# Side-chain chemistry at the interface of a minibinder and a MazG-like protein

The target was a MazG-like family protein from Bacillota, and the sequence used may represent a single domain of it. The site lay on a helical surface, where a strip of alanine, valine and leucine side chains ran between charged residues.

Target sequence: MSSPGLQGSLARHVKTVEWLKAELVASVASLLRASLDGDGEALGETLATVVVATSVLARRLGIDYDDLERKVAAQVRANIQEEHQLERWYGDFSALERHLRESRRG

The starting design was an 88-residue minibinder that met this surface with its second helix and two strands.

Starting binder sequence: MSYRERMEELKERLLELAAEAVSAEDEEERRRLMYEMIDVMEEIAEAPRRYFEENEGDVEEPSEIKVVAVPIGDTWFPVGVYFEPVEQ

Computed backbone of the complex, before any changes:
Amino acid sequence: MSSPGLQGSLARHVKTVEWLKAELVASVASLLRASLDGDGEALGETLATVVVATSVLARRLGIDYDDLERKVAAQVRANIQEEHQLERWYGDFSALERHLRESRRG
Amino acid sequence: MSYRERMEELKERLLELAAEAVSAEDEEERRRLMYEMIDVMEEIAEAPRRYFEENEGDVEEPSEIKVVAVPIGDTWFPVGVYFEPVEQ
């Protein structure tokens, strides 16, 4: 009945994951507020916060950063191949794909 | 009020605001409703953080993030998120 090591570790893991989900929700709320305020500096900062929160949450869920990066690249490629409206208008997914390739080589 | 009751209350407030936003014909009114929804989202995020920090009640209960979206014209806009406990 007193085996706190394994159960305590699992309990901490569950708490951490739920806490990170709450942080992600808070970061999205901040992003939406920055957008409505028209505050470009805050918008950049909150976007970065969302990326960090998502990345750390993924790691806690057992998705390593390399795997997450591959999933992101696959999503970007899919949007290019499907001729997503943003790609057609602005080339946004192609630009992101190019950035991701350059980051991997550097 | 219990943690579950608080989260359900916040969910109901968010959904009510979303319904009002769907019905809004004035862009300024819709914008005002969006700020109110953001305020509710901040409370939704704060409640579990406070709950976990204070270590009250069922701290290991997993939850799912649910998205609220409203249609404006032909486009669906995500306007809020809330937590819903995962059934065990």

Each candidate was made by editing the best design so far and was then compared with it. All complexes were modelled, so both the structures and the binding outcomes were predictions rather than measurements.

## The second helix and the strands beside it

The first candidate carried R31K in the binder's second helix, where the arginine had rested against target L36 and hydrogen-bonded to its backbone. The prediction suggested that R31K left the binder about as potent as the starting design, and it was not kept. The lysine only grazed target L36, so the arginine's hydrogen bond appeared dispensable, at least while a positive charge remained.

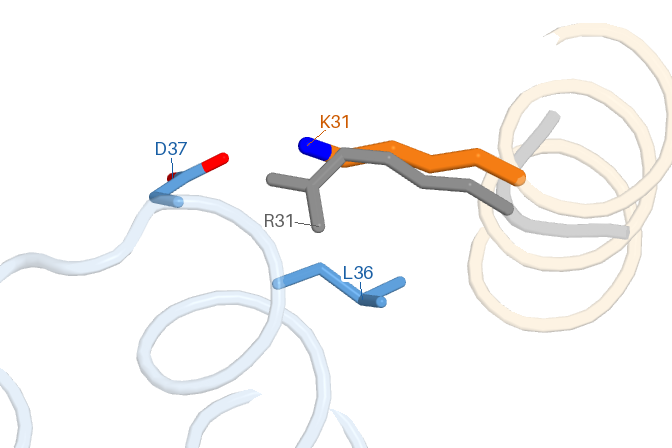
Binder edit R31K beside target L36 and D37, with the old side chain in gray, the new one in orange and target residues in blue. In every panel, a dashed line is a polar contact in that particular model; the text counts only contacts that most of the models share.

In the binder's first strand, I65T replaced an isoleucine that lay against target K21 and V25. When it was applied, predicted binding went down. No reliable pose emerged, but threonine, being smaller and more polar, probably covered this nonpolar patch less well.

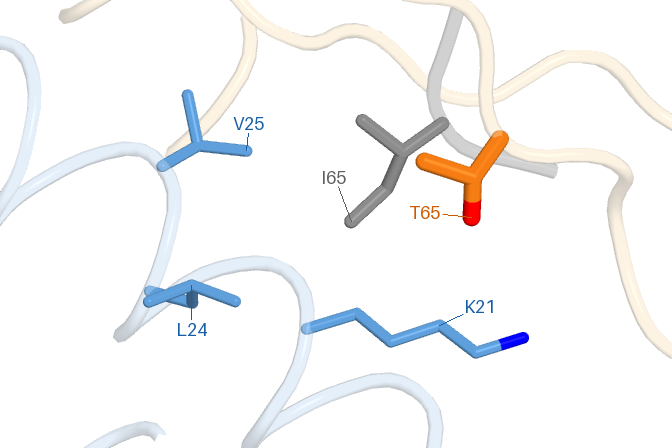
Binder edit I65T with target K21, L24 and V25.

R49M/V81L altered a second-helix arginine that formed a salt bridge with target E23 and a second-strand valine that touched target V25. Once the pair was introduced, the design became a far tighter binder in the model, and both edits were carried forward. Binder M49 lay across target W19, A22 and E23, while binder L81 reached target V28 as well as V25. Broader nonpolar packing plausibly outweighed the lost salt bridge, although neither edit was tested alone.

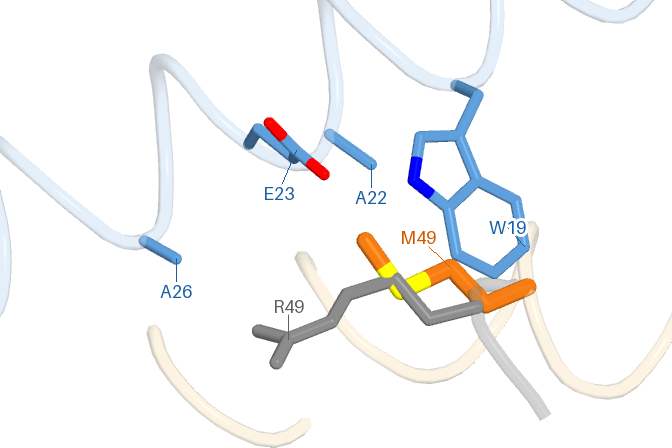
Binder edit R49M with target W19, A22, E23 and A26.

I65L exchanged the binder isoleucine contacting target K21 and V25 for its isomer. Here the edit lowered predicted binding sharply. The leucine met target L24 and V25 but left K21; elsewhere, binder F77 and P78 gained contact with target L32, and binder V59 lost target K15. Together with I65T, this suggested that the position depended on isoleucine's particular shape as well as its hydrophobicity.

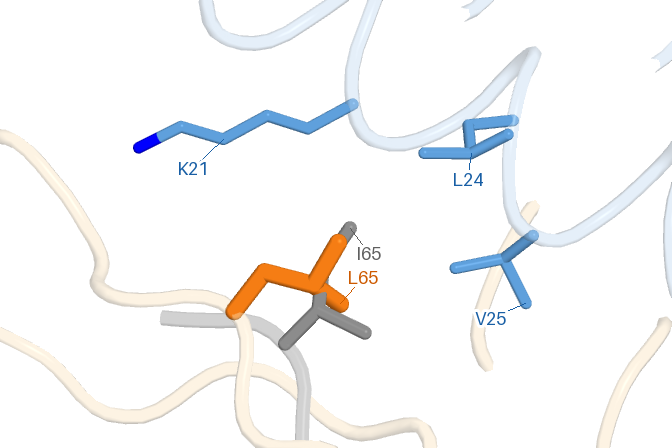
Binder edit I65L with target K21, L24 and V25.

R31L removed the binder arginine that hydrogen-bonded to the backbone of target L36. The sequence containing it was predicted to bind more loosely. The leucine settled against target L36, and binder V59 again lost target K15. Because lysine had been tolerated without the hydrogen bond, the loss of positive charge near target D37 seemed the likelier cause.

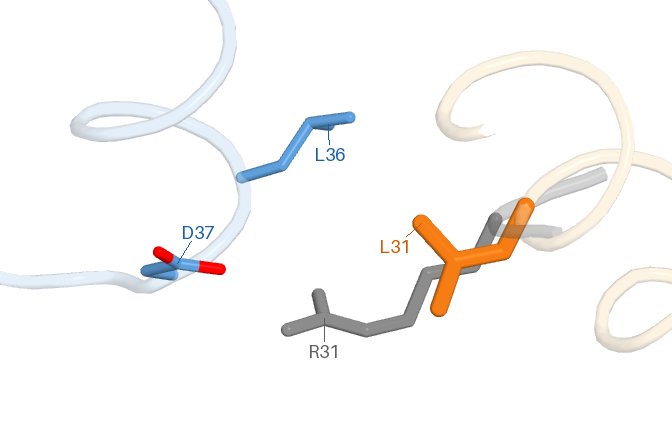
Binder edit R31L beside target L36 and D37.

M41K/F83L changed a second-helix methionine seated on target V28, A29 and L32, and a second-strand phenylalanine covering target K21, A22 and V25. Were the binder to take on both, the expected result would be a large loss of binding. The complex could not be modelled with confidence. Burying a charge in the hydrophobic strip and removing an aromatic ring were both plausible costs, but their effects could not be separated.

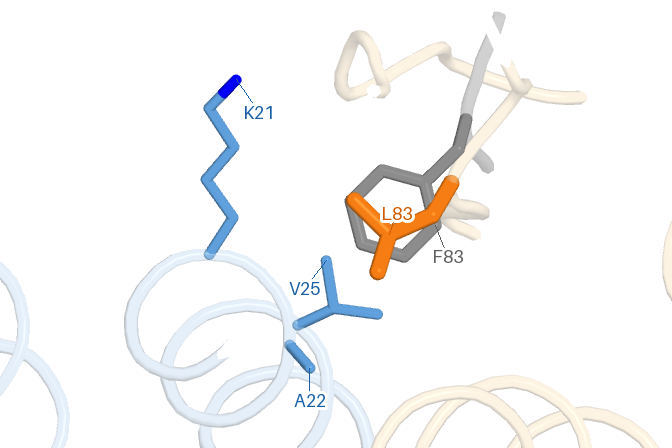
Binder edit F83L with target K21, A22 and V25.

## Polar contacts at either end of the site

Y35M replaced a second-helix tyrosine that leaned on target L36 and hydrogen-bonded to target D37. The model indicated that this might render the binder much less potent than the best design so far. Methionine scarcely reached either residue, and new contacts from binder R31, including a salt bridge to target D37, did not compensate. The tyrosine probably suited this spot by offering both a ring for packing and a hydroxyl for the carboxylate.

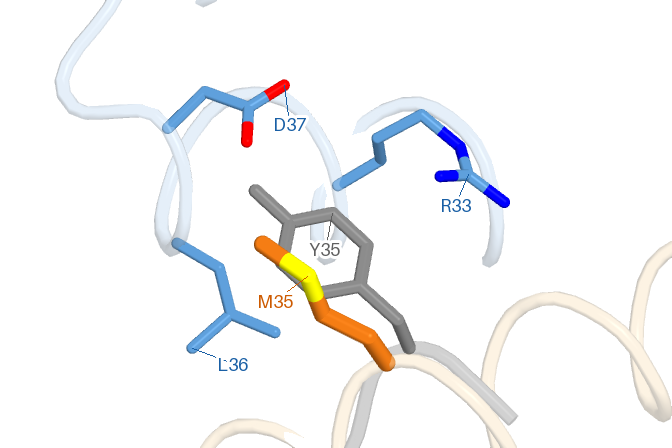
Binder edit Y35M with target R33, L36 and D37.

S63Y enlarged a first-strand serine that was linked to target E18 and K21 by backbone hydrogen bonds. With this edit applied, computed binding went down steeply. The bond to target K21 survived, but that to E18 did not, perhaps because the bulky ring kept the strand from lying close to the target helix.

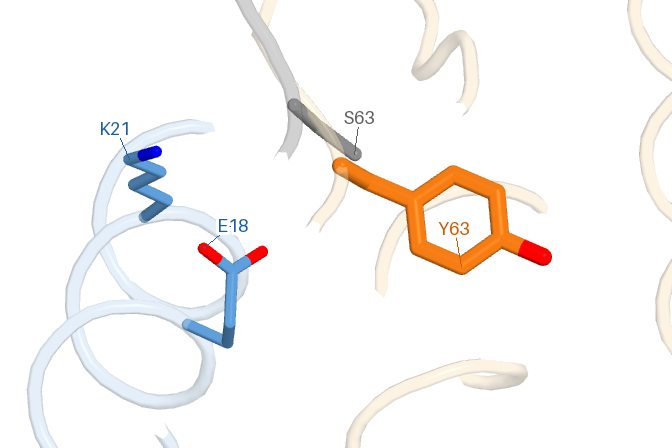
Binder edit S63Y beside target E18 and K21.

E42S shortened the second-helix glutamate that formed a salt bridge with target R33. Once it was introduced, the design became a much weaker binder by prediction. Serine still hydrogen-bonded to target R33, which implied that a short, neutral partner could not replace the charged one.

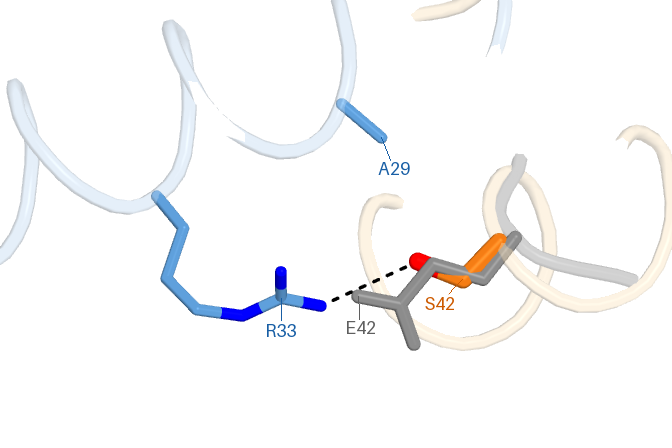
Binder edit E42S beside target A29 and R33.

## The helix end, the loop and the first strand

Near the end of the binder's second helix, F52L replaced a phenylalanine resting on target E18 and W19. Here the edit raised predicted binding, and it joined the best design so far. Leucine kept those contacts and added packing and a backbone hydrogen bond with target K15. Binder N55 also gained a backbone hydrogen bond to target K15, while binder E53 met target W19 and binder V59 met target E18. The smaller side chain may have let the helix end and adjoining loop settle closer.

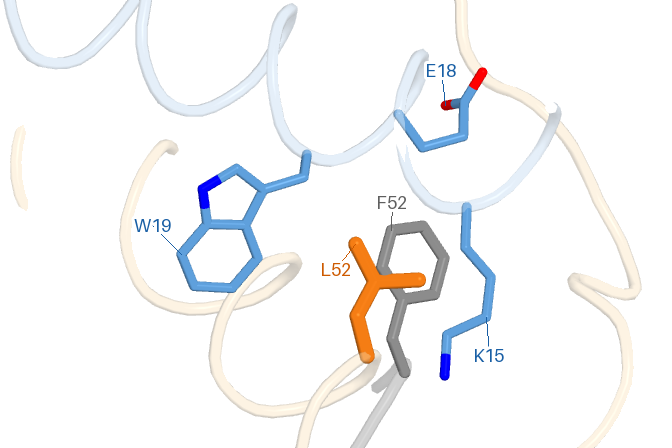
Binder edit F52L with target K15, E18 and W19.

E42Q/I65E neutralized a binder glutamate paired with target R33 and put a charge where isoleucine had touched target K21 and V25. The sequence containing both bound far more loosely in the prediction, and gave no dependable pose. Either edit could have been responsible, since the earlier candidates pointed to a need for charge at binder position 42 and for a close nonpolar fit at 65.

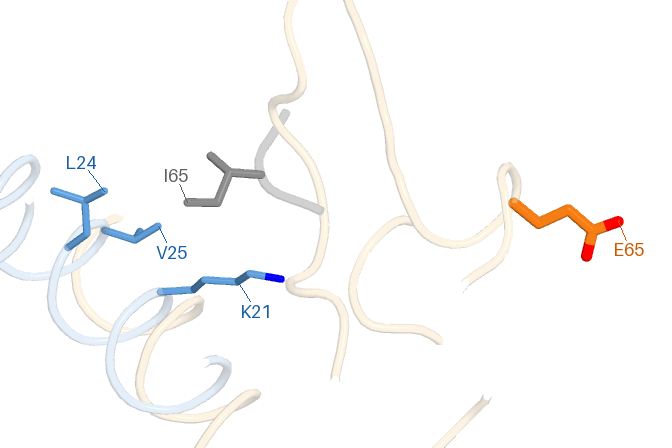
Binder edit I65E, laid onto the earlier design's pose, with target K21, L24 and V25.

In the binder's loop, V59T altered a valine nestled against target V14, K15 and E18. Were the binder to adopt it, the predicted result would be a loss of binding. Threonine made no lasting contact with the target. As the two side chains are similar in shape, exchanging a methyl group for a hydroxyl probably made the position less inclined to leave water.

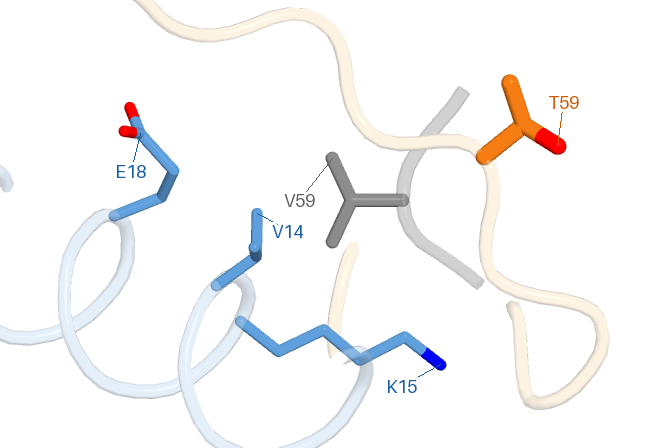
Binder edit V59T with target V14, K15 and E18.

E53D shortened a second-helix glutamate that lay against target W19. In the model it rendered the binder about as potent as the best design so far, and it was not retained. Aspartate hardly touched target W19, and binder N55 lost its backbone hydrogen bond to target K15, suggesting that neither contact contributed much.

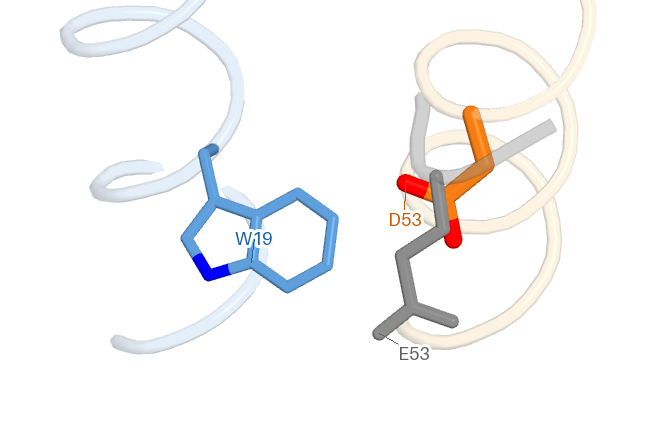
Binder edit E53D beside target W19.

M34L/S63W changed a second-helix methionine touching target L36 and the binder serine with backbone hydrogen bonds to target E18 and K21. When both were applied, predicted binding fell greatly, and the binder could not be placed reliably. Crowding by tryptophan would have agreed with the S63Y result, although a cost from M34L could not be excluded.

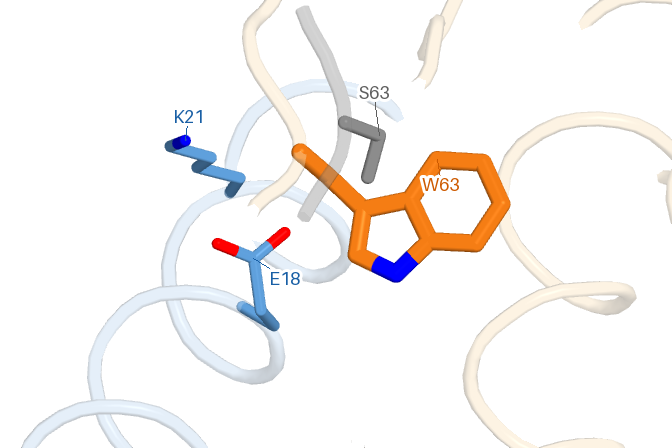
Binder edit S63W beside target E18 and K21.

L52M replaced the binder leucine that contacted target K15, E18 and W19 and made a backbone hydrogen bond with K15. Once it was introduced, the modelled binder became neither appreciably tighter nor weaker, so leucine stayed. Methionine preserved the packing, although the hydrogen bonds from binder positions 52 and 55 to target K15 disappeared, as did the contact of binder P48 with target A22. A nonaromatic, hydrophobic side chain reaching target K15 therefore seemed more important than those bonds.

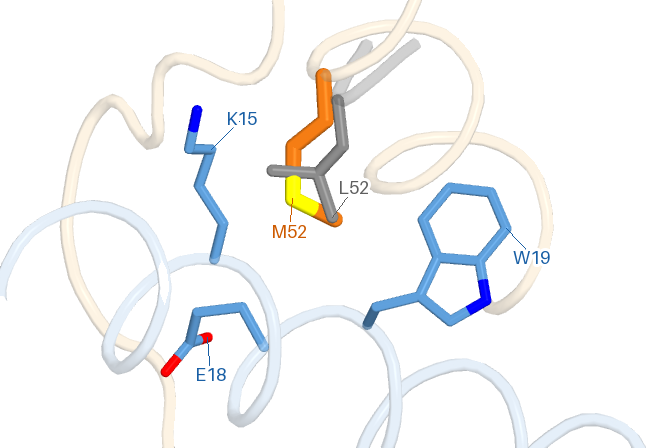
Binder edit L52M with target K15, E18 and W19.

M49K put a positive charge where the binder's methionine spanned target W19, A22 and E23. Here the edit kept predicted binding roughly steady and was not adopted. Lysine held the same packing and added a salt bridge to target E23, while binder N55 lost its bond to target K15. Its aliphatic stem probably stood in for methionine, with the charge bringing little net benefit.

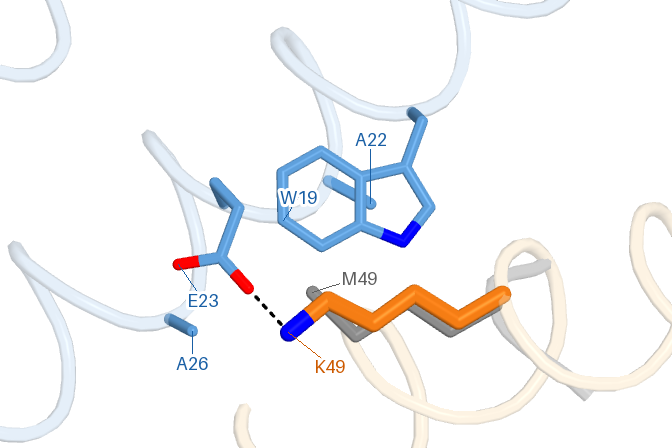
Binder edit M49K with target W19, A22, E23 and A26.

P62T replaced a proline in the binder's first strand that only brushed target E18. The sequence containing it was predicted to bind more tightly and became the best design so far. Threonine packed against target E18, although binder V59 lost that residue and binder M41 lost target V28. The gain may have come from the new contact or from freeing the strand of proline's backbone constraint.

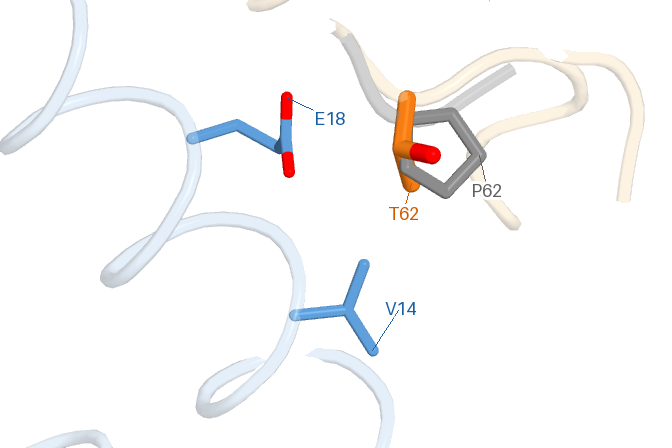
Binder edit P62T beside target V14 and E18.

E56P changed a glutamate in the binder's loop that made only glancing contact with target K15. Were the binder to take it on, essentially no change in binding would be expected, and it was not kept. A backbone hydrogen bond formed between the proline and target K15, while binder E53 lost target W19. As before, such peripheral contacts appeared to come and go with little consequence.

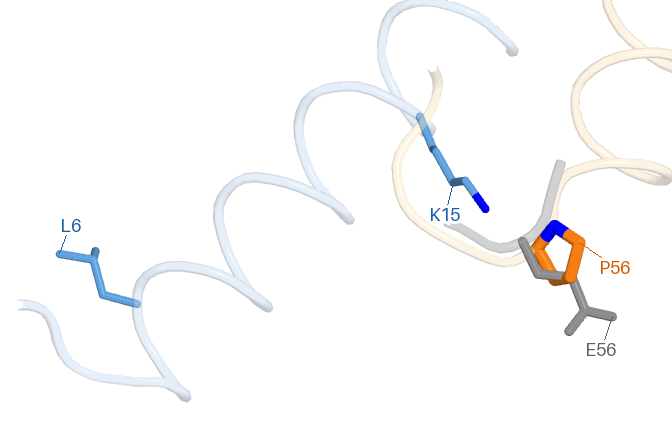
Binder edit E56P beside target L6 and K15.

## The interface as a whole

The best design overall carried R49M/F52L/P62T/V81L. It was predicted to bind far better than the starting design, and its interface was modelled with confidence.

Final binder sequence: MSYRERMEELKERLLELAAEAVSAEDEEERRRLMYEMIDVMEEIAEAPMRYLEENEGDVEETSEIKVVAVPIGDTWFPVGLYFEPVEQ

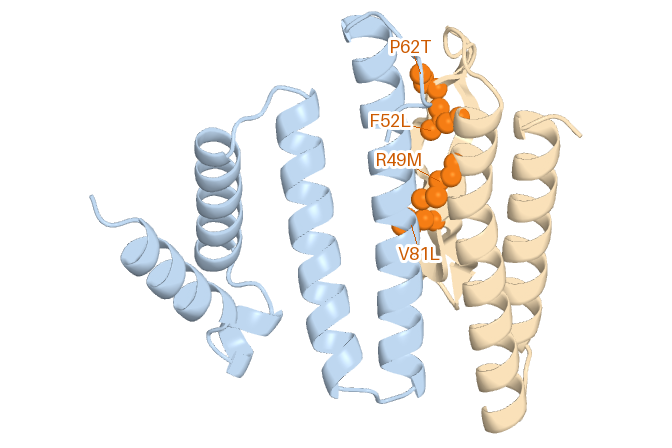
The whole final complex, with the target in pale blue, the binder in pale orange and the side chains that differ from the start as orange spheres.

The predictions favored a binder that covered the target's hydrophobic strip, from A22 to L36, with well-fitted nonpolar side chains. Binder M34, I38, M41, A45 and P48 supplied these from the helix, and I65, L81 and F83 from the strands. Of these, only position 65 was edited alone, and there isoleucine was preferred to both leucine and threonine. Around target K15, E18 and W19, the predictions favored leucine or methionine at binder position 52, valine at 59 and threonine at 62. Binder M49 and L81 were favored as a pair, and lysine served about equally at 49.

At the other end of the site, the favored arrangement was a glutamate at binder position 42 facing target R33, a tyrosine at 35 spanning target L36 and D37, and a positive side chain at binder position 31. The predictions argued against removing these features, adding bulk at binder S63, or making binder positions 59 and 65 polar. A charge at binder position 41 was also suspect, though it was tested only alongside another edit.